Student: Which surface of the target, a FeoA family protein, does this 88-residue minibinder cover?

Target: MIPLGLLNPGEDGEIVEVRTIKPHCSGLCRDEREKGDVRVEDMGLRVGKRVEMLNNSSGPVLVKVDESRIAVDRGMAMKIMVRR

Starting binder: SNYTRYVRVTVKGLIANMIVDPSGLVYVVLMFNGKDDGIKFIYKVDPNKNGMSEKGLKKVALLAFRIFLKHDKIPIKISLKKLKFKEQ

This is the structural model for those sequences.
Amino acid sequence: MIPLGLLNPGEDGEIVEVRTIKPHCSGLCRDEREKGDVRVEDMGLRVGKRVEMLNNSSGPVLVKVDESRIAVDRGMAMKIMVRR
Amino acid sequence: SNYTRYVRVTVKGLIANMIVDPSGLVYVVLMFNGKDDGIKFIYKVDPNKNGMSEKGLKKVALLAFRIFLKHDKIPIKISLKKLKFKEQ
């Protein structure tokens, strides 16, 4: 498997893992720890989805998932793992 | 004080509806001339005050607009100073 951010334009793959920075609590962890942030998965980049690279130049990457085009920060694109 | 913000940035028929969480994660839905053109933009800003300021968020919207305009070959010229900012 490779990071989404390493796909070249025209290549596709299946998302197999999303390596997100975990919400952290400095004390007791509660159910709310998962509700603190907007997640890339909530925007359509979830395990089992097929993603196509549209543009991978020097800025954010542009990908296609289902009927949506999503521009993703490169740091986050390196944490989304795909199987080709 | 640390809660989700809802921001709209507009210029020349472009609309960026932005959801900004306290961690600096920014979600953008672009519209052009009343149509949702299906580009979503996900970006991380520095959660410290400079990245989350009106100017900082305008810069995120500007980046999103330029990605959209370039990809769809729309020859509209935009600049930071022409952006209108409204926060709910």

Tutor: It covers an exposed strand edge and the largely nonpolar patches on either side. The binder's fourth strand pairs with the target backbone at Arg69, Ala71 and Asp73. Target Val40, Met43 and Met76 lie on one side, while Pro60 and Leu62 meet the binder's helix on the other. All structures and outcomes here are computed predictions, not laboratory measurements.

Student: Taking the start as the baseline, what happens with binder Lys40 to Thr and Ile42 to Thr?

Tutor: Predicted affinity falls sharply. Both original residues pair with the target backbone, and Ile42 also rests against target Val40, Met43 and Met76. The mutant has no reliable placement. Smaller, more polar threonine may suit that patch poorly, but the two mutations cannot be judged separately.

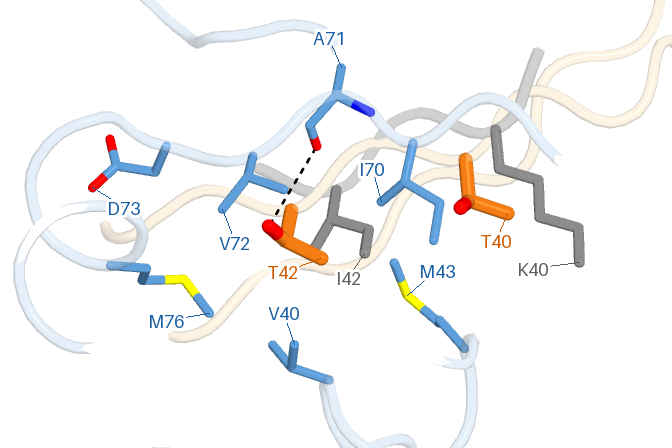
Binder Lys40 to Thr and Ile42 to Thr near target Val40, Met43 and Met76, with old side chains gray, new ones orange and target residues blue. Only one of the repeated predictions is pictured each time, with dashes for its possible hydrogen bonds; the text counts only contacts that most of the models share.

Student: What about Phe41 to Leu, between those binder positions?

Tutor: That is a large predicted gain, and it becomes the baseline. Phenylalanine touches target Ala71, whereas leucine reaches Pro60 too, and binder Ile67 now meets Ala71. The smaller side chain probably lets strand and helix settle better against the target.

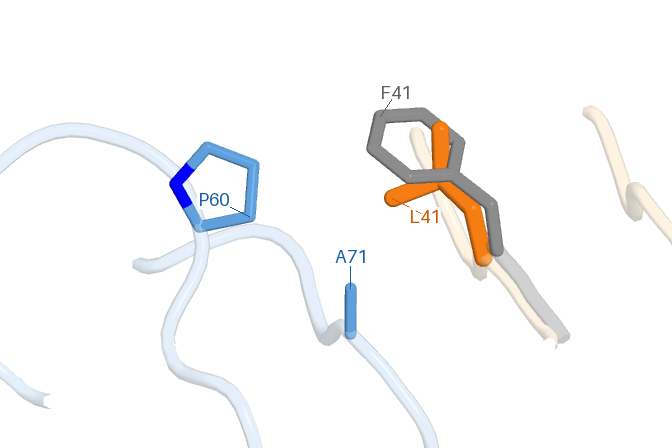
Binder Phe41 to Leu beside target Pro60 and Ala71.

Student: And Ile67 to Tyr, in the binder's helix?

Tutor: It is computed to be strongly unfavorable. Isoleucine nestles against target Pro60, Leu62 and Ala71; with tyrosine, no dependable complex emerges. The long ring may be too bulky there.

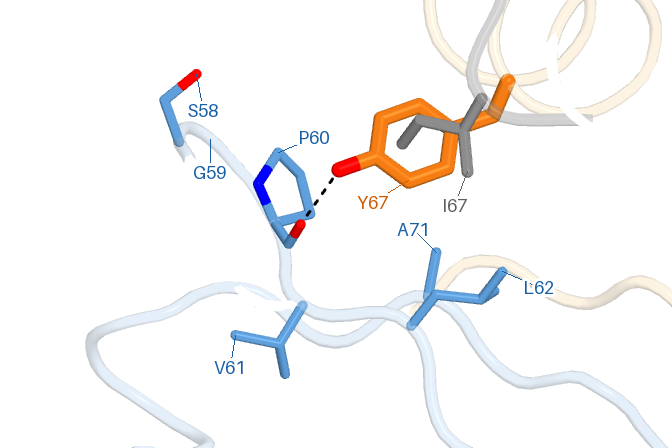
Binder Ile67 to Tyr near target Pro60, Leu62 and Ala71.

Student: How does Leu63 to Asp fare in the same helix?

Tutor: Predicted affinity falls steeply. Leucine covers target Pro60, and with aspartate the binder's position becomes uncertain. Burying a charge against a nonpolar ring would probably be costly.

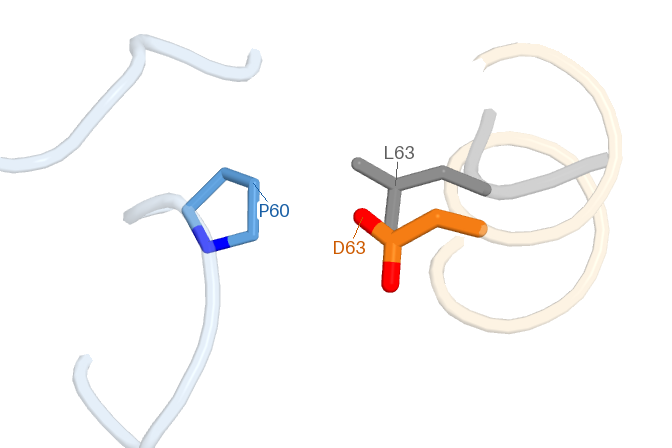
Binder Leu63 to Asp beside target Pro60.

Student: Suppose the binder takes Asp21 to Ser and Leu41 to Pro.

Tutor: The pair brings a large predicted loss. In the baseline, Asp21 in the second strand hydrogen-bonds to target Asp37's backbone, and Leu41 touches target Pro60 and Ala71. This design cannot be placed with confidence. Proline lacks a backbone NH and could distort the pairing strand, though serine may also contribute.

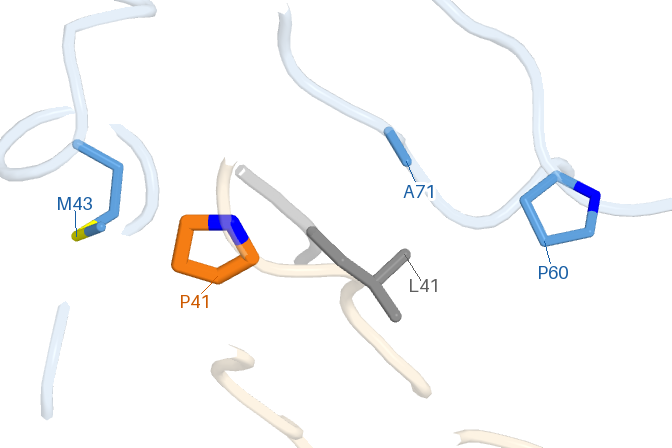
Binder Leu41 to Pro near target Met43, Pro60 and Ala71.

Student: What does Tyr43 to Asn do, farther along the binder's pairing strand?

Tutor: It is computed to be very unfavorable. Tyrosine lies against target Pro60 and Asp73, while asparagine only grazes Asp73, and binder Leu41 loses Pro60 too. The ring's broad surface seems important.

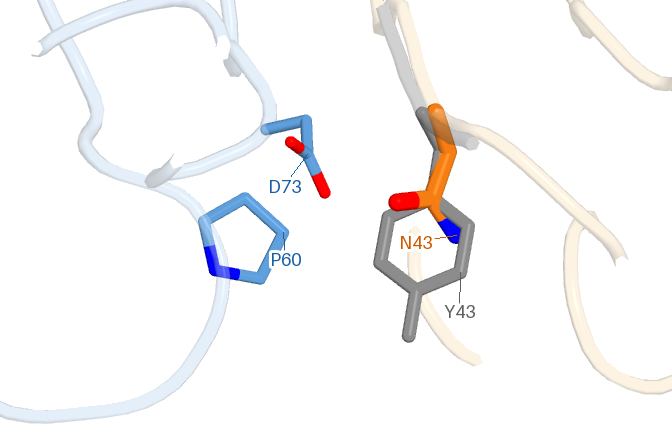
Binder Tyr43 to Asn beside target Pro60 and Asp73.

Student: And binder Lys40 to Gly?

Tutor: Predicted affinity falls a long way. Here lysine lies along target Met43 and Ile70, with backbone hydrogen bonds to Arg69 and Ala71. Glycine keeps only the Ala71 pairing. The binder shifts, its Phe68 meeting target Leu62 as its Ile67 leaves. In this baseline, lysine apparently helps hold the strand in place.

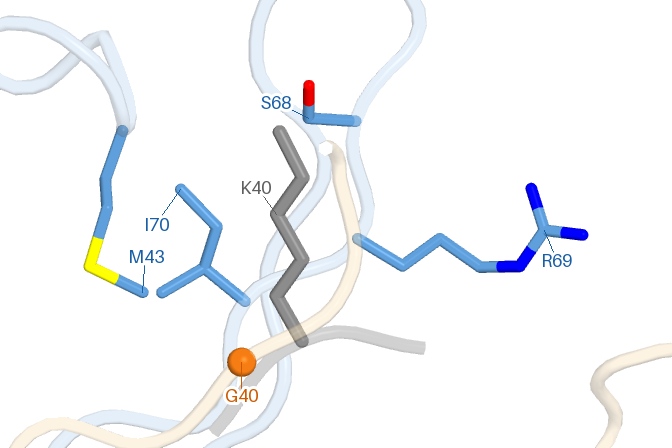
Binder Lys40 to Gly near target Met43, Arg69 and Ile70.

Student: What if the binder swaps two residues, Lys40 to Ile and Ile42 to Lys?

Tutor: The predicted loss is large. Both original side chains touch target Met43 and Ile70, and the swap leaves no trustworthy arrangement. A charge facing the methionine-rich patch is a plausible cause, but neither mutation is isolated.

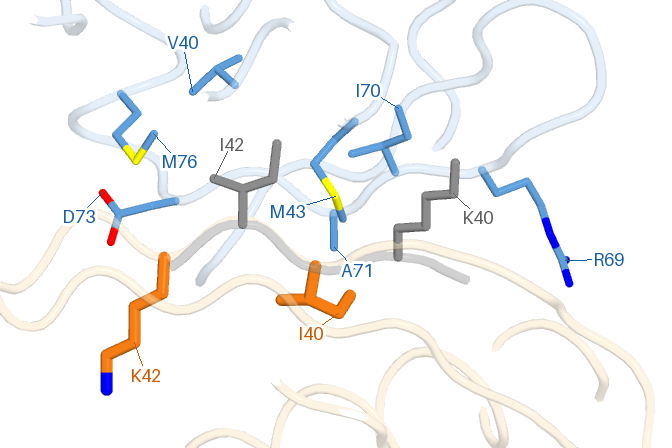
Binder Lys40 to Ile and Ile42 to Lys, overlaid on the earlier design's pose, near target Val40, Met43, Ile70 and Met76.

Student: How about reversing the charge, with binder Lys40 to Glu?

Tutor: That is computed to be highly unfavorable. Glutamate loses the contacts with target Met43 and Ile70 and the backbone pairing, merely brushing Arg69 as the binder shifts. Its shorter, acidic side chain may be a poor substitute for lysine's long hydrocarbon stem.

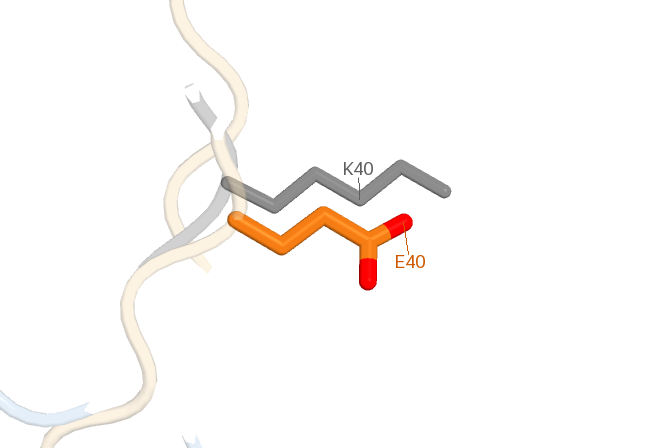
Binder Lys40 to Glu, with the old binder overlaid on the new pose.

Student: What comes of Pro22 to Tyr, in a binder loop?

Tutor: Predicted affinity falls. Proline has no consistent target contact in this baseline, while tyrosine reaches target Pro23, so the contacts do not explain the loss. Proline's rigidity may help shape the loop.

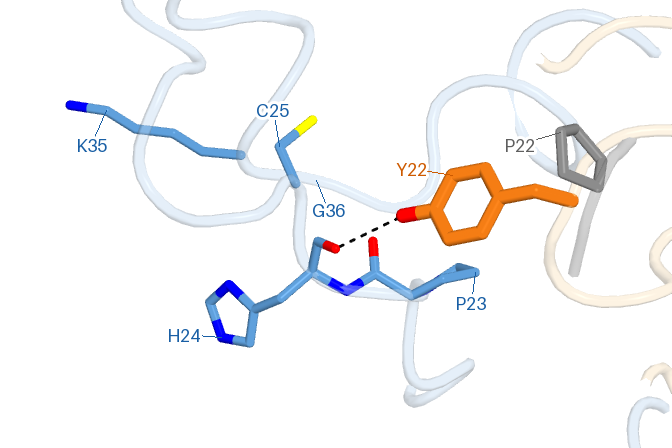
Binder Pro22 to Tyr near target Pro23, Lys35 and Gly36.

Student: And binder Lys40 to Tyr together with Leu63 to Gln?

Tutor: This design shows a large predicted loss. It alters residues touching target Met43 and Ile70 on one side and Pro60 on the other, and no convincing complex results. Polar glutamine may suit Pro60 poorly, but either mutation could be responsible.

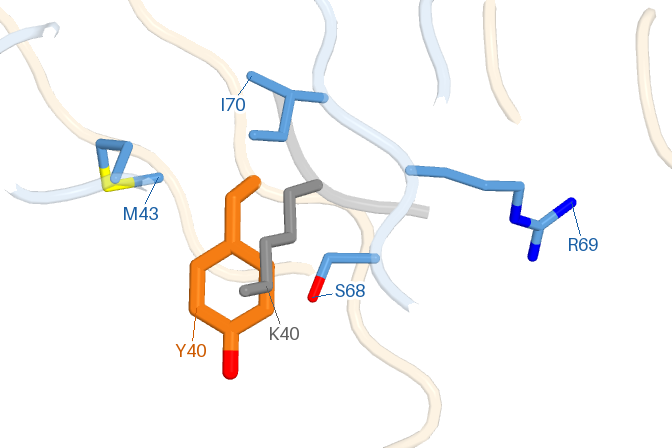
Binder Lys40 to Tyr near target Met43, Arg69 and Ile70.

Student: What about Gly38 to Tyr, in the loop before the binder's pairing strand?

Tutor: It is computed to be unfavorable. Glycine hardly meets target Arg69, whereas tyrosine makes a backbone hydrogen bond to it. That leaves the loss unexplained, although the loop may prefer glycine's flexibility.

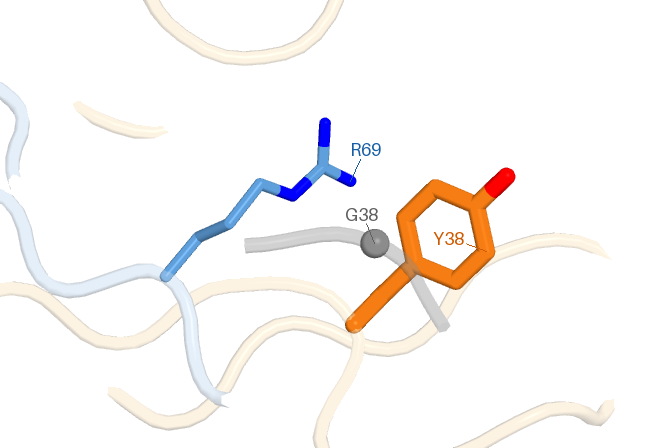
Binder Gly38 to Tyr beside target Arg69.

Student: And next door in the binder, Asp37 to Tyr?

Tutor: Predicted affinity falls sharply. Either residue only skims target Arg69, and binder Gly38 gains a backbone bond to it, so the contacts offer no clear cause.

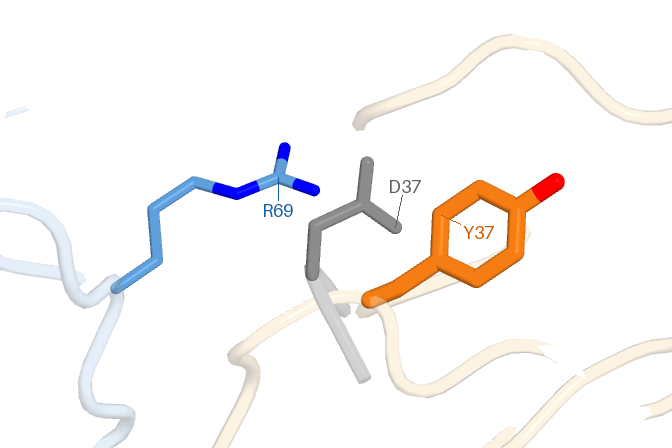
Binder Asp37 to Tyr beside target Arg69.

Student: How does Ile39 to Phe fare, at the start of the binder's pairing strand?

Tutor: Predicted affinity rises, and Phe39 joins Leu41 in the baseline. Isoleucine touches target Arg69, while phenylalanine spans both Arg69 and Leu62, probably covering that surface better. Binder Gly38 and Lys40 gain hydrogen bonds to the backbones of target Arg69 and Met43, respectively, though Leu41 loses target Pro60.

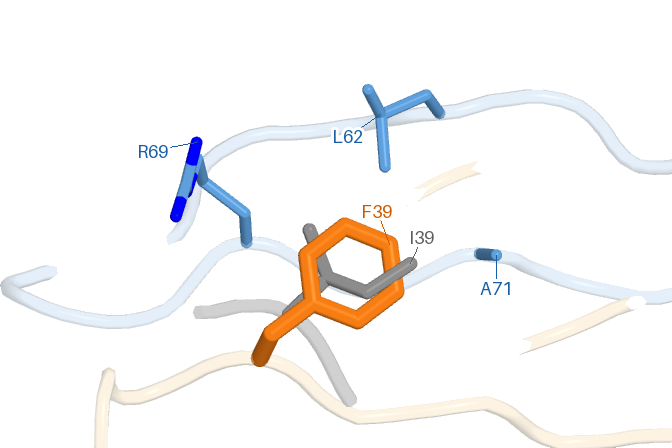
Binder Ile39 to Phe near target Leu62, Arg69 and Ala71.

Student: What about Tyr27 to Ala in the binder's third strand, with Asp37 to Pro in its loop?

Tutor: Together they give a predicted gain, and both enter the baseline. Tyrosine contacts target Val38, Arg39, Val40 and Met43; alanine keeps Val38 and Met43 but gives up a hydrogen bond to Val38's backbone. Binder Asp21 now bonds there, and Pro37 makes a backbone hydrogen bond to target Arg69. Binder Ile42 trades target Ile70 for Val38 and Val72. Less bulk or a stiffer loop could help, but neither mutation can take the credit alone.

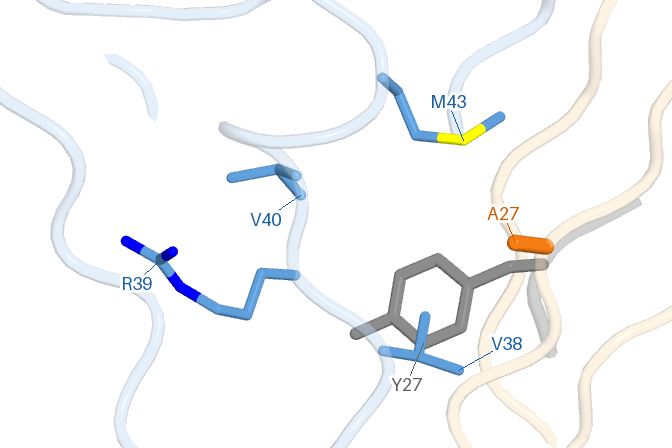
Binder Tyr27 to Ala near target Val38, Arg39, Val40 and Met43.

Student: What does binder Lys40 to Gly do on this baseline?

Tutor: Predicted affinity is essentially unchanged, so lysine stays. Glycine loses target Met43 and Ile70, but now keeps backbone pairing with both Arg69 and Ala71. Binder Leu41 regains target Pro60, while Ala27 loses target Met43. The intervening mutations may steady the strand enough to make lysine dispensable.

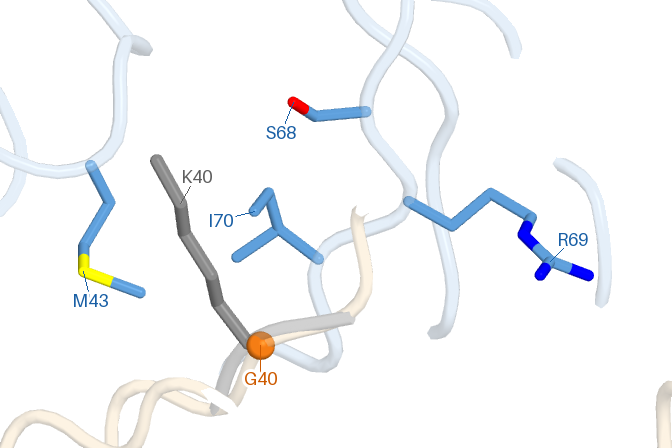
Binder Lys40 to Gly near target Met43, Arg69 and Ile70.

Student: Which design ranks best overall?

Tutor: The binder carrying Tyr27 to Ala, Asp37 to Pro, Ile39 to Phe and Phe41 to Leu, a large predicted gain over the start with a confidently modelled interface.

Its sequence: SNYTRYVRVTVKGLIANMIVDPSGLVAVVLMFNGKDPGFKLIYKVDPNKNGMSEKGLKKVALLAFRIFLKHDKIPIKISLKKLKFKEQ

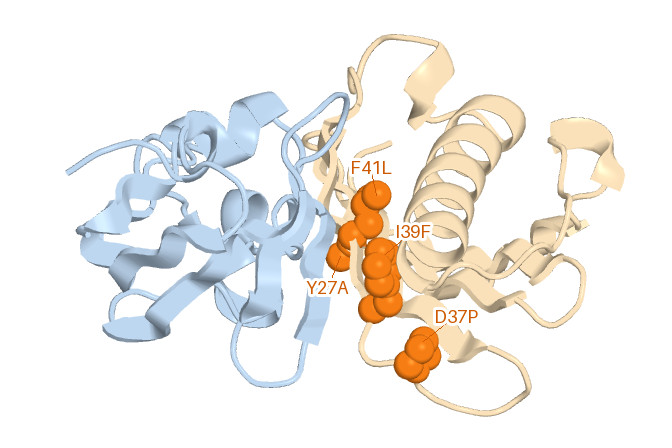
The whole final complex, with the target pale blue, the binder pale orange and side chains that differ from the start as orange spheres.

Student: So what does this target want from a binder?

Tutor: The predictions favor a strand paired with the backbone of target Arg69, Ala71 and Asp73, flanked by well-sized nonpolar side chains. On the binder, that means aromatic Phe39 over target Leu62 and Arg69, compact Leu41 on target Ala71, and Ile42 against target Val40, Met43 and Met76. Binder Tyr43, Leu63 and Ile67 surround target Pro60, while His71 and Asp72, never varied here, offer target Arg69 a hydrogen bond and a salt bridge.

They also favor binder Ala27 and Pro37 as a pair, and keeping Lys40, whose importance depends on its surroundings. They disfavor small polar or charged replacements facing target Pro60, phenylalanine at binder position 41, and tyrosine at binder positions 22, 37, 38 or 67. Proline within the pairing strand and polar residues at binder position 42 also look risky, though that evidence comes only from paired mutations.